# Substitutions in a minibinder against an Acidithiobacillaceae nucleotidyltransferase

The starting design is a 70-residue minibinder that lays its third and fourth helices against a nucleotidyltransferase from Acidithiobacillaceae. Every structure and outcome here comes from a model that predicts the complex and scores its interface, and none has been checked by experiment.

Target sequence: MAKSQQQSRLRRLLVVESARIMADEGVVDFRVAKEKAARRLGAGGDAQQDWPSNAEIEEELQSRLQLFHGQVHEAELRQLREQAAQAMQWLAEFRPRLTGPVLTGTATRHAPVTLHLFVDAPESVIFFLMDQKVAYEEVWQRLHYGDAPARDYPCLKLNFAGADLRLVLFDLDEDRRSPASPVDGRPLRRATLAQLQKLLVESVPNPV

Starting binder sequence: MELEELRREAARYGPVLLDFLDEAERRDDEGARDVVFRYSRSKHASRKSIFVFARLIQALFEYRARRRRR

Predicted complex (target, then binder):
Amino acid sequence: MAKSQQQSRLRRLLVVESARIMADEGVVDFRVAKEKAARRLGAGGDAQQDWPSNAEIEEELQSRLQLFHGQVHEAELRQLREQAAQAMQWLAEFRPRLTGPVLTGTATRHAPVTLHLFVDAPESVIFFLMDQKVAYEEVWQRLHYGDAPARDYPCLKLNFAGADLRLVLFDLDEDRRSPASPVDGRPLRRATLAQLQKLLVESVPNPV
Amino acid sequence: MELEELRREAARYGPVLLDFLDEAERRDDEGARDVVFRYSRSKHASRKSIFVFARLIQALFEYRARRRRR
Repeated sequence: MAKSQQQSRLRRLLVVESARIMADEGVVDFRVAKEKAARRLGAGGDAQQDWPSNAEIEEELQSRLQLFHGQVHEAELRQLREQAAQAMQWLAEFRPRLTGPVLTGTATRHAPVTLHLFVDAPESVIFFLMDQKVAYEEVWQRLHYGDAPARDYPCLKLNFAGADLRLVLFDLDEDRRSPASPVDGRPLRRATLAQLQKLLVESVPNPV
Repeated sequence: MELEELRREAARYGPVLLDFLDEAERRDDEGARDVVFRYSRSKHASRKSIFVFARLIQALFEYRARRRRR
């Protein structure tokens, strides 16, 4: 058996275990999942060049959620999407866009609901949250566009109706391009409330 | 947070932000929000300094609320 076949076997084991950790243990960060998988497989000292891409893990995660979590996954995803729709209505004045695993369908019940907001005056979001008496934590998220260097964007973390809500603040004119997806580096998908509502309508089971 | 802590924090971002905080302390809560808006449109503001100032104003409002309960 060739050395490249053994490397391919390890890579596939890492894909499967990383996806299992994300699906079953609620880990949302690809790097954390990969590191945990490598430790469990005894590959922590191996060269990280052989580690799977995030796209490989995302594909396996999608497949695993369909095969082993079926109706529970669909129910949890639908609940997160309904919470996202409520949040987007609540934040309507800030031009919200849904992104991330809740949009793409790989979110587990532990996943954050990530919204991109487009504002002229970023303090308006802070004062809105103050007026609503909603506590939040300010953090910074590194994002980049295509090949450009990464920049820090303000991110407000808060609880909304039981969901872990993440609000990433952009200038008004940044809605023309999306930052790179952490999955594959392509422009990140964003959805309007109308697009999310259409997705929710299409997924509702008909009564028998 | 006490007023002197607010001033120390503002001073870390320079005398211009501290001047805006001093003005906000002289205004009621609605006027203090207007001071943040005016700062945010100035050439001295950065995205980070705007968020710092808004958090300082939030702390100012909490300080004022504690004083009113007295």

On binder helix 3, R33 rests on target F127 and forms a salt bridge with target D131, while V36 lies against target E123 and F127. Binder S40 hydrogen-bonds to target E123, and binder R41 pairs with target D120.

On helix 4, R47 bridges to target D171 and E174 and lies along target Y153 and P154, near the like charge of target R151. Binder F51 sits among target P122, I126, E138, P154 and L169. Binder K48, I50 and A54 meet target W140, E123 and I126, respectively. Binder Q58 and F61 both touch target M130, and Q58 also hydrogen-bonds to target Y136.

Each step makes one or more substitutions in the running best binder and is compared with it.

## 1. S40→R/F61→L

The S40→R/F61→L variant outperforms the starting design in silico and becomes the running best. On helix 3, serine offers only a hydrogen bond to target E123. Arginine makes a salt bridge there, hydrogen-bonds to the backbone of target D120 and leans on target A121. On helix 4, leucine keeps the contact that phenylalanine has with target M130. A long cationic side chain plausibly suits the acidic patch around E123, although this step cannot divide the credit between the two substitutions.

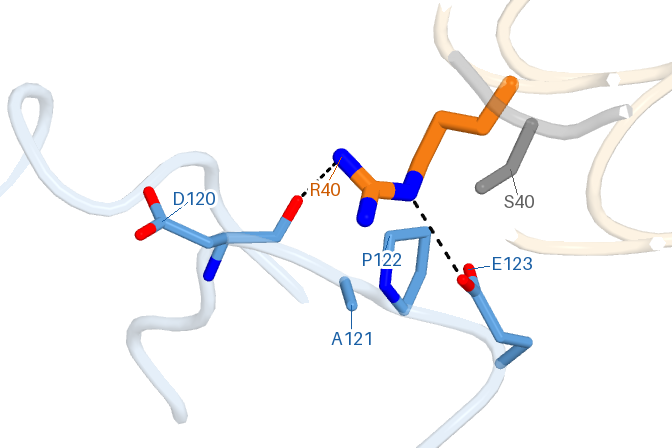
Binder S40→R beside target D120, A121, P122 and E123, with the old side chain in gray, the new one in orange and target residues in blue. Each close-up shows one of several predicted models, with close polar atoms joined by dashes; some don't hold up in repeat predictions, and the text doesn't count them.

## 2. F51→A

F51→A is predicted to impair binding severely and is not kept. In the running best, this helix 4 phenylalanine nestles among target I126, E138, W140, P154, L156 and L169, a mostly hydrophobic surface. With alanine, the model cannot place the binder reliably. A methyl group is probably far too small to cover this surface, which suggests that position 51 anchors the complex.

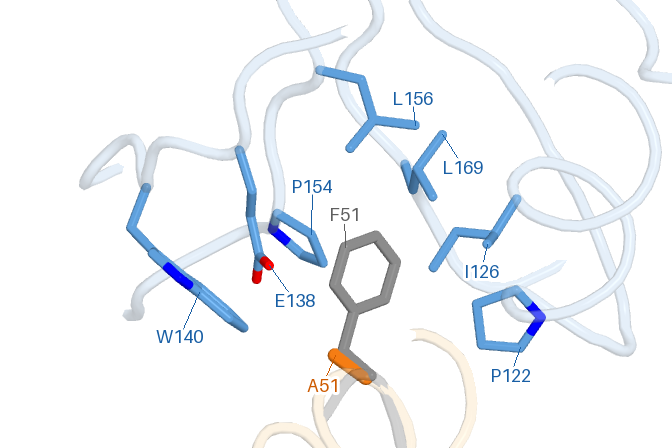
Binder F51→A, overlaid on the earlier design's pose, among target I126, W140, P154, L156 and L169.

## 3. R33→E/E62→Y

With R33→E/E62→Y, the design ranks far lower, so the running best stands. R33 on helix 3 normally covers target F127 and pairs with target D131, whereas E62 on helix 4 only grazes target M130. The variant yields no dependable arrangement of the two chains. Glutamate at 33 would bring a negative charge toward D131, a likely cause, but the bulky tyrosine may also contribute.

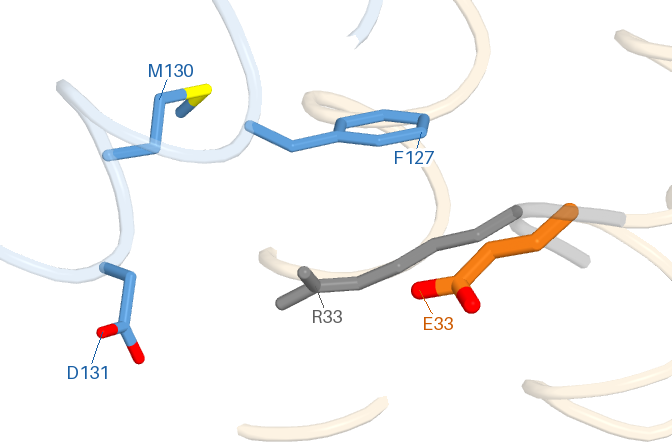
Binder R33→E near target F127, M130 and D131.

## 4. R47→Q/L61→K

R47→Q/L61→K, both on helix 4, underperforms in silico and is set aside. Glutamine at 47 touches target W140 and P154 but lacks arginine's salt bridges to target D171 and E174 and its contact with target Y153. Lysine at 61 leaves target M130 and merely brushes target D131. Nearby packing shifts too, with binder F51 losing target L156 and binder I57 losing target F127, while binder I50 and A54 pick up contacts. The cost may come from the missing charge pairs, the lost nonpolar cover on M130, or both.

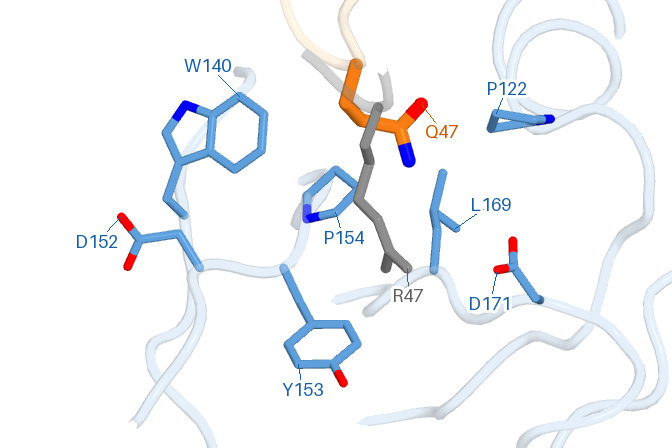
Binder R47→Q with target W140, Y153, P154 and D171.

## 5. R33→K/R47→G

The modelled interface deteriorates sharply under R33→K/R47→G, and neither substitution is carried forward. Both arginines hold salt bridges in the running best, R33 to target D131 and R47 to target D171 and E174. Without them, the binder's position is uncertain. Lysine retains the charge but lacks the flat guanidinium group that can lie on a ring such as target F127. Glycine removes the side chain altogether and tends to destabilize helices. Either change could account for the result.

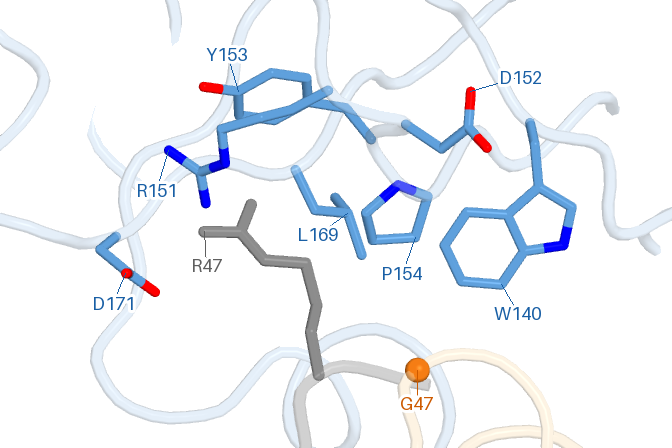
Binder R47→G with target R151, Y153, P154 and D171.

## 6. F51→N/Q58→M

F51→N/Q58→M is far inferior by the score and is dropped. Both positions lie on helix 4, and no trustworthy complex emerges for the variant. Asparagine puts a short polar amide where phenylalanine meets target I126, L156 and L169, while methionine cannot reproduce glutamine's hydrogen bond to target Y136. Step 2 makes the loss of hydrophobic bulk at 51 the likelier explanation, though the two effects are not separated here.

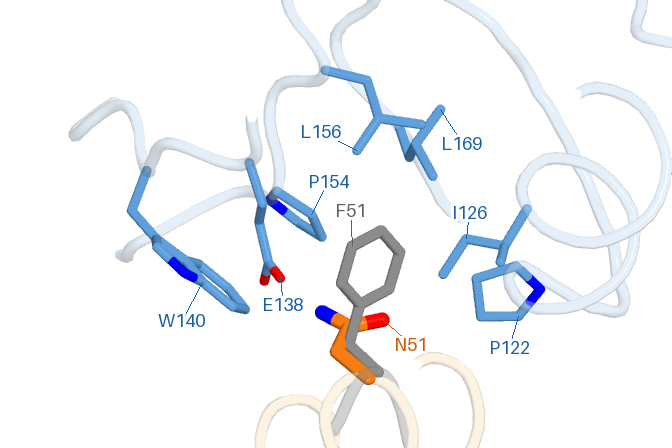
Binder F51→N, overlaid on the earlier design's pose, among target I126, E138, W140, L156 and L169.

## 7. I50→L/E62→V

The I50→L/E62→V variant underperforms heavily in silico, leaving the running best unchanged. Both helix 4 residues are marginal to the interface: I50 skims target P122 and E123, and E62 skims target M130. Even so, the model no longer settles on a binding mode. These faint contacts do not explain so large a drop.

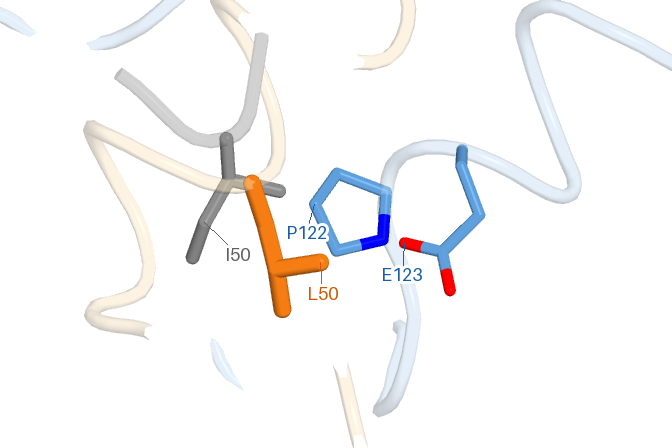
Binder I50→L next to target P122 and E123.

## 8. R40→N

R40→N ranks lower than the running best, so arginine stays. Like the original serine, asparagine hydrogen-bonds to target E123, giving up the salt bridge and the contacts with target D120 and A121. Binder R41 takes over the pairing with E123, but on helix 4, R47 loses its bridges to target D171 and E174. This single substitution supports the inference that position 40 benefits from reach and positive charge, which a short neutral donor cannot supply.

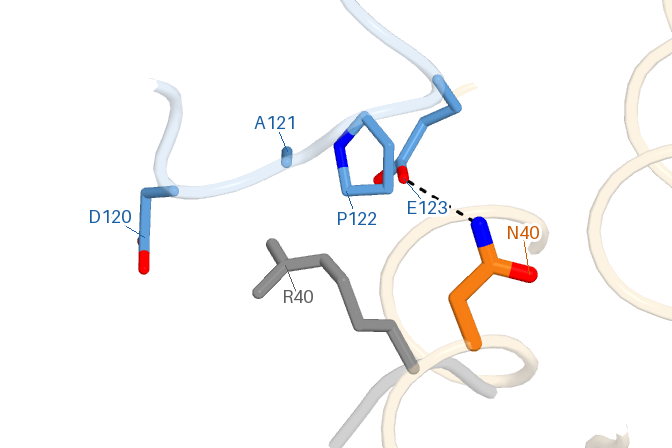
Binder R40→N facing target D120, A121, P122 and E123.

## 9. I50→R

I50→R is predicted to impair binding greatly and is discarded. Isoleucine makes only glancing contact with target P122 and E123, and arginine finds no lasting partner on the target, despite the acidic residues nearby. The contacts alone leave the size of the loss unexplained. One possibility, consistent with step 7, is that isoleucine's branched shape helps seat helix 4 within the binder.

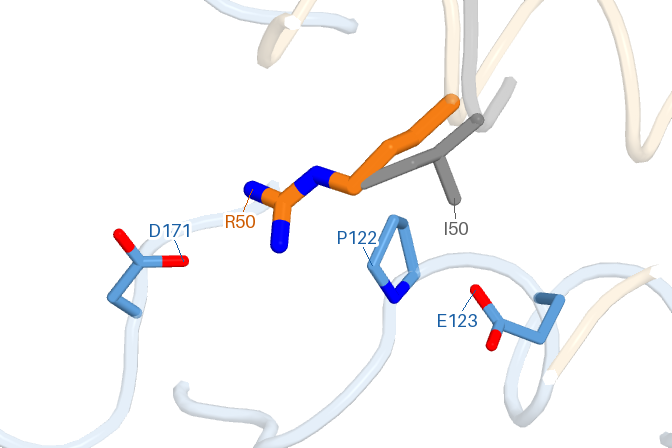
Binder I50→R near target P122, E123 and D171.

## 10. Q58→A

The modelled interface improves with Q58→A, which joins the running best. Glutamine on helix 4 contacts target I126, M130 and Y136 and hydrogen-bonds to the tyrosine, whereas alanine touches target F127. Elsewhere, binder A54 gains contact with target I126, and binder E62 settles against target M130. The small, helix-favoring side chain may let the helix sit more snugly, and the hydrogen bond appears dispensable.

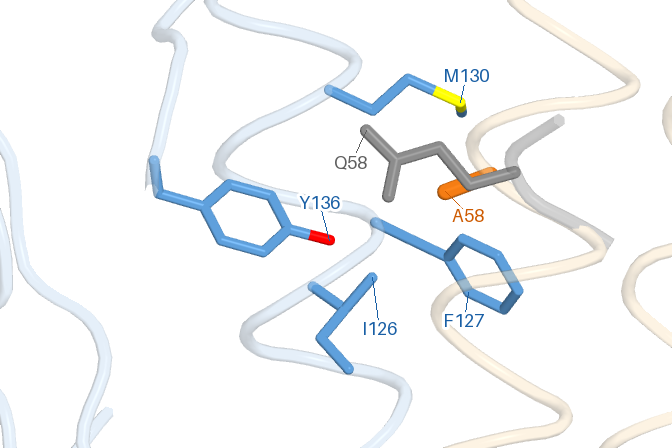
Binder Q58→A among target I126, F127, M130 and Y136.

## 11. R33→N

By the score, R33→N is far inferior, and the running best keeps its arginine. The model gives no reliable placement for the variant. Asparagine is neutral, so it cannot form the salt bridge to target D131, and it is probably too short to cover target F127. Unlike steps 3 and 5, this step isolates position 33 and shows that replacing this helix 3 arginine can by itself disrupt the predicted complex.

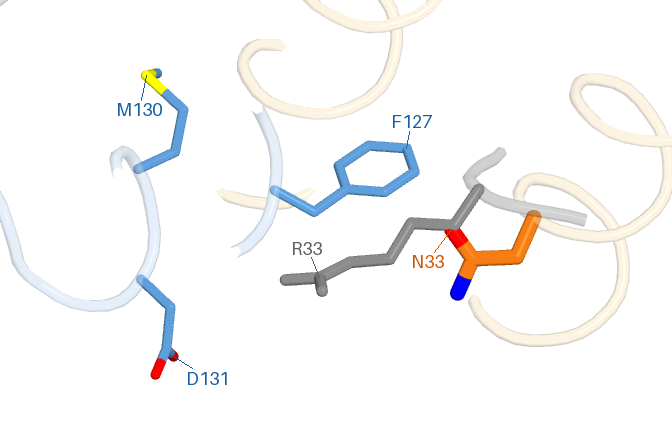
Binder R33→N beside target F127, M130 and D131.

## 12. V36→F/R55→K

V36→F/R55→K ranks much lower and is not adopted. In the running best, V36 on helix 3 fits against target E123 and F127, while R55 on helix 4 lies along target Y136 and forms a salt bridge with target E138. The variant's docking is too uncertain to show new contacts. Phenylalanine may crowd a space suited to valine, or lysine may fail to match arginine's reach and packing.

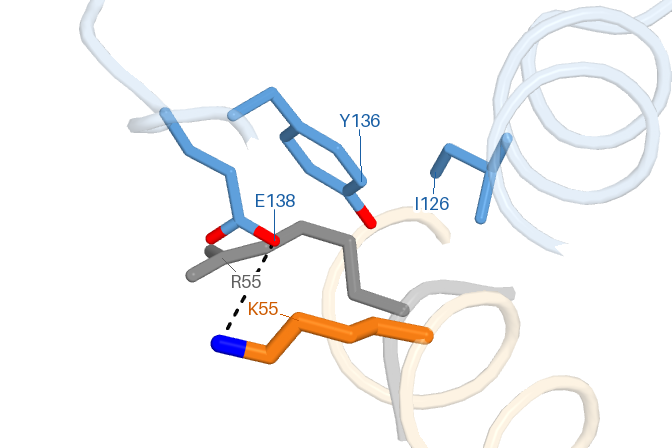
Binder R55→K with target I126, Y136 and E138.

## 13. R27→L/F37→H

R27→L/F37→H is predicted to improve binding, and both substitutions pass into the running best. Position 27 lies in a binder loop and has no persistent target contact as either residue. On helix 3, F37 hardly reaches target E123, whereas histidine rests against it and forms a hydrogen bond. Binder A58 meanwhile loses its contact with target F127. A polar ring seems a better neighbor for a carboxylate than a phenyl ring, but an indirect effect of the loop change cannot be excluded.

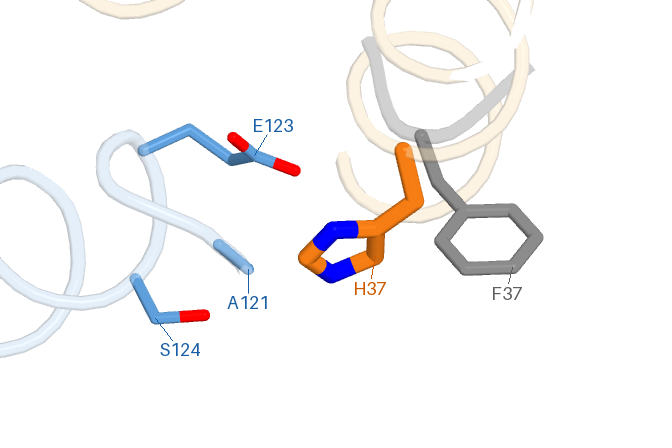
Binder F37→H near target A121, E123 and S124.

## 14. K48→S/A54→L

Under K48→S/A54→L, both on helix 4, the modelled interface deteriorates markedly, and the pair is left behind. Serine keeps only a trace of lysine's contact with target W140, and binder R47 loses that tryptophan too. Leucine retains alanine's contacts with target E123 and I126 and adds target F127, yet binder E62 comes away from target M130. Uncovering W140 may be costly, or the larger residue at 54 may prop the helix away from its preferred position.

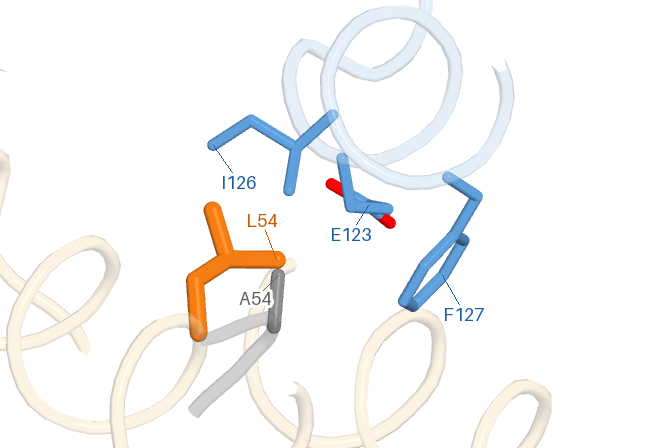
Binder A54→L against target E123, I126 and F127.

## 15. F51→M

F51→M is superior by the score and becomes the running best. Methionine preserves phenylalanine's contacts with target I126, E138, P154 and L169, gives up target P122 and L156, and gains target W140. Binder R40 also adds packing against target D120. Set beside the alanine and asparagine variants, this suggests that the site needs a sizeable nonpolar side chain, and that a flexible one can fit better than a rigid ring.

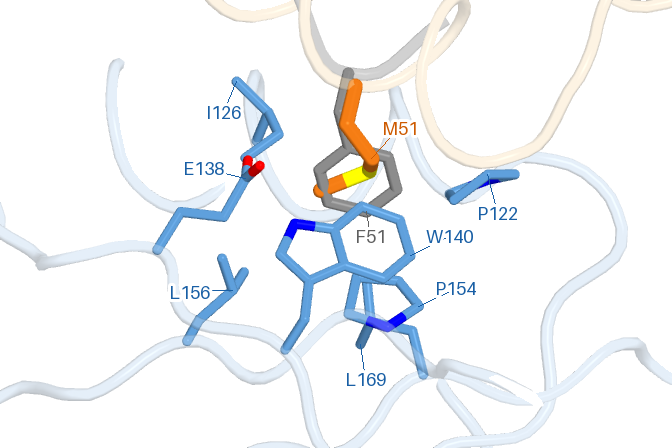
Binder F51→M among target I126, E138, W140, P154 and L169.

## The final design and what the predictions favor

The best design overall comes from step 15 and ranks far higher than the start. It carries R27→L/F37→H/S40→R/F51→M/Q58→A/F61→L.

Final binder sequence: MELEELRREAARYGPVLLDFLDEAERLDDEGARDVVHRYRRSKHASRKSIMVFARLIAALLEYRARRRRR

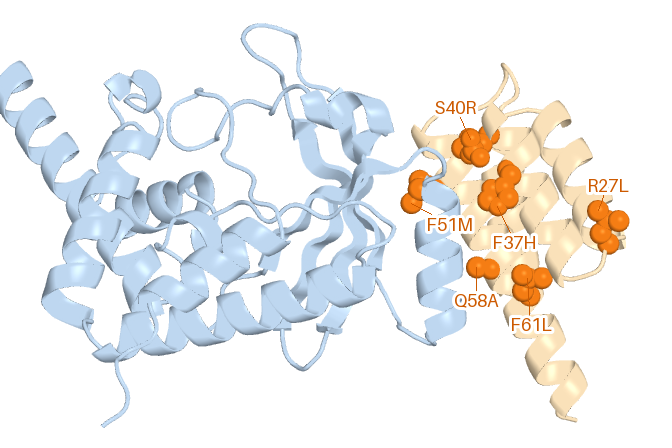
The whole final complex, with the target in pale blue, the binder in pale orange and side chains that differ from the start as orange spheres.

The predictions favor a nonpolar center bordered by positive charges. At the center, binder position 51 calls for methionine or, less favorably, phenylalanine against target I126, P154 and L169. Alanine is preferred to glutamine at 58, and in the final model it joins binder L61 on target M130. Isoleucine at 50 is worth keeping despite its light contact.

Around that center, single substitutions support arginine at binder position 33, for target F127 and D131, and at 40, for target D120 and E123. Evidence from paired substitutions is less direct. It favors binder H37 beside target E123, R47 at target D171 and E174, K48 over target W140, and R55 at target E138, with compact residues at binder positions 36 and 54.

The predictions argue against a small or polar side chain at 51, arginine at 50, and shortening, neutralizing or reversing the charge of the salt-bridging arginines at 33, 40, 47 and 55. Added bulk at 36 or 54 also calls for caution, since a side chain that touches more of the target does not necessarily give a better modelled interface.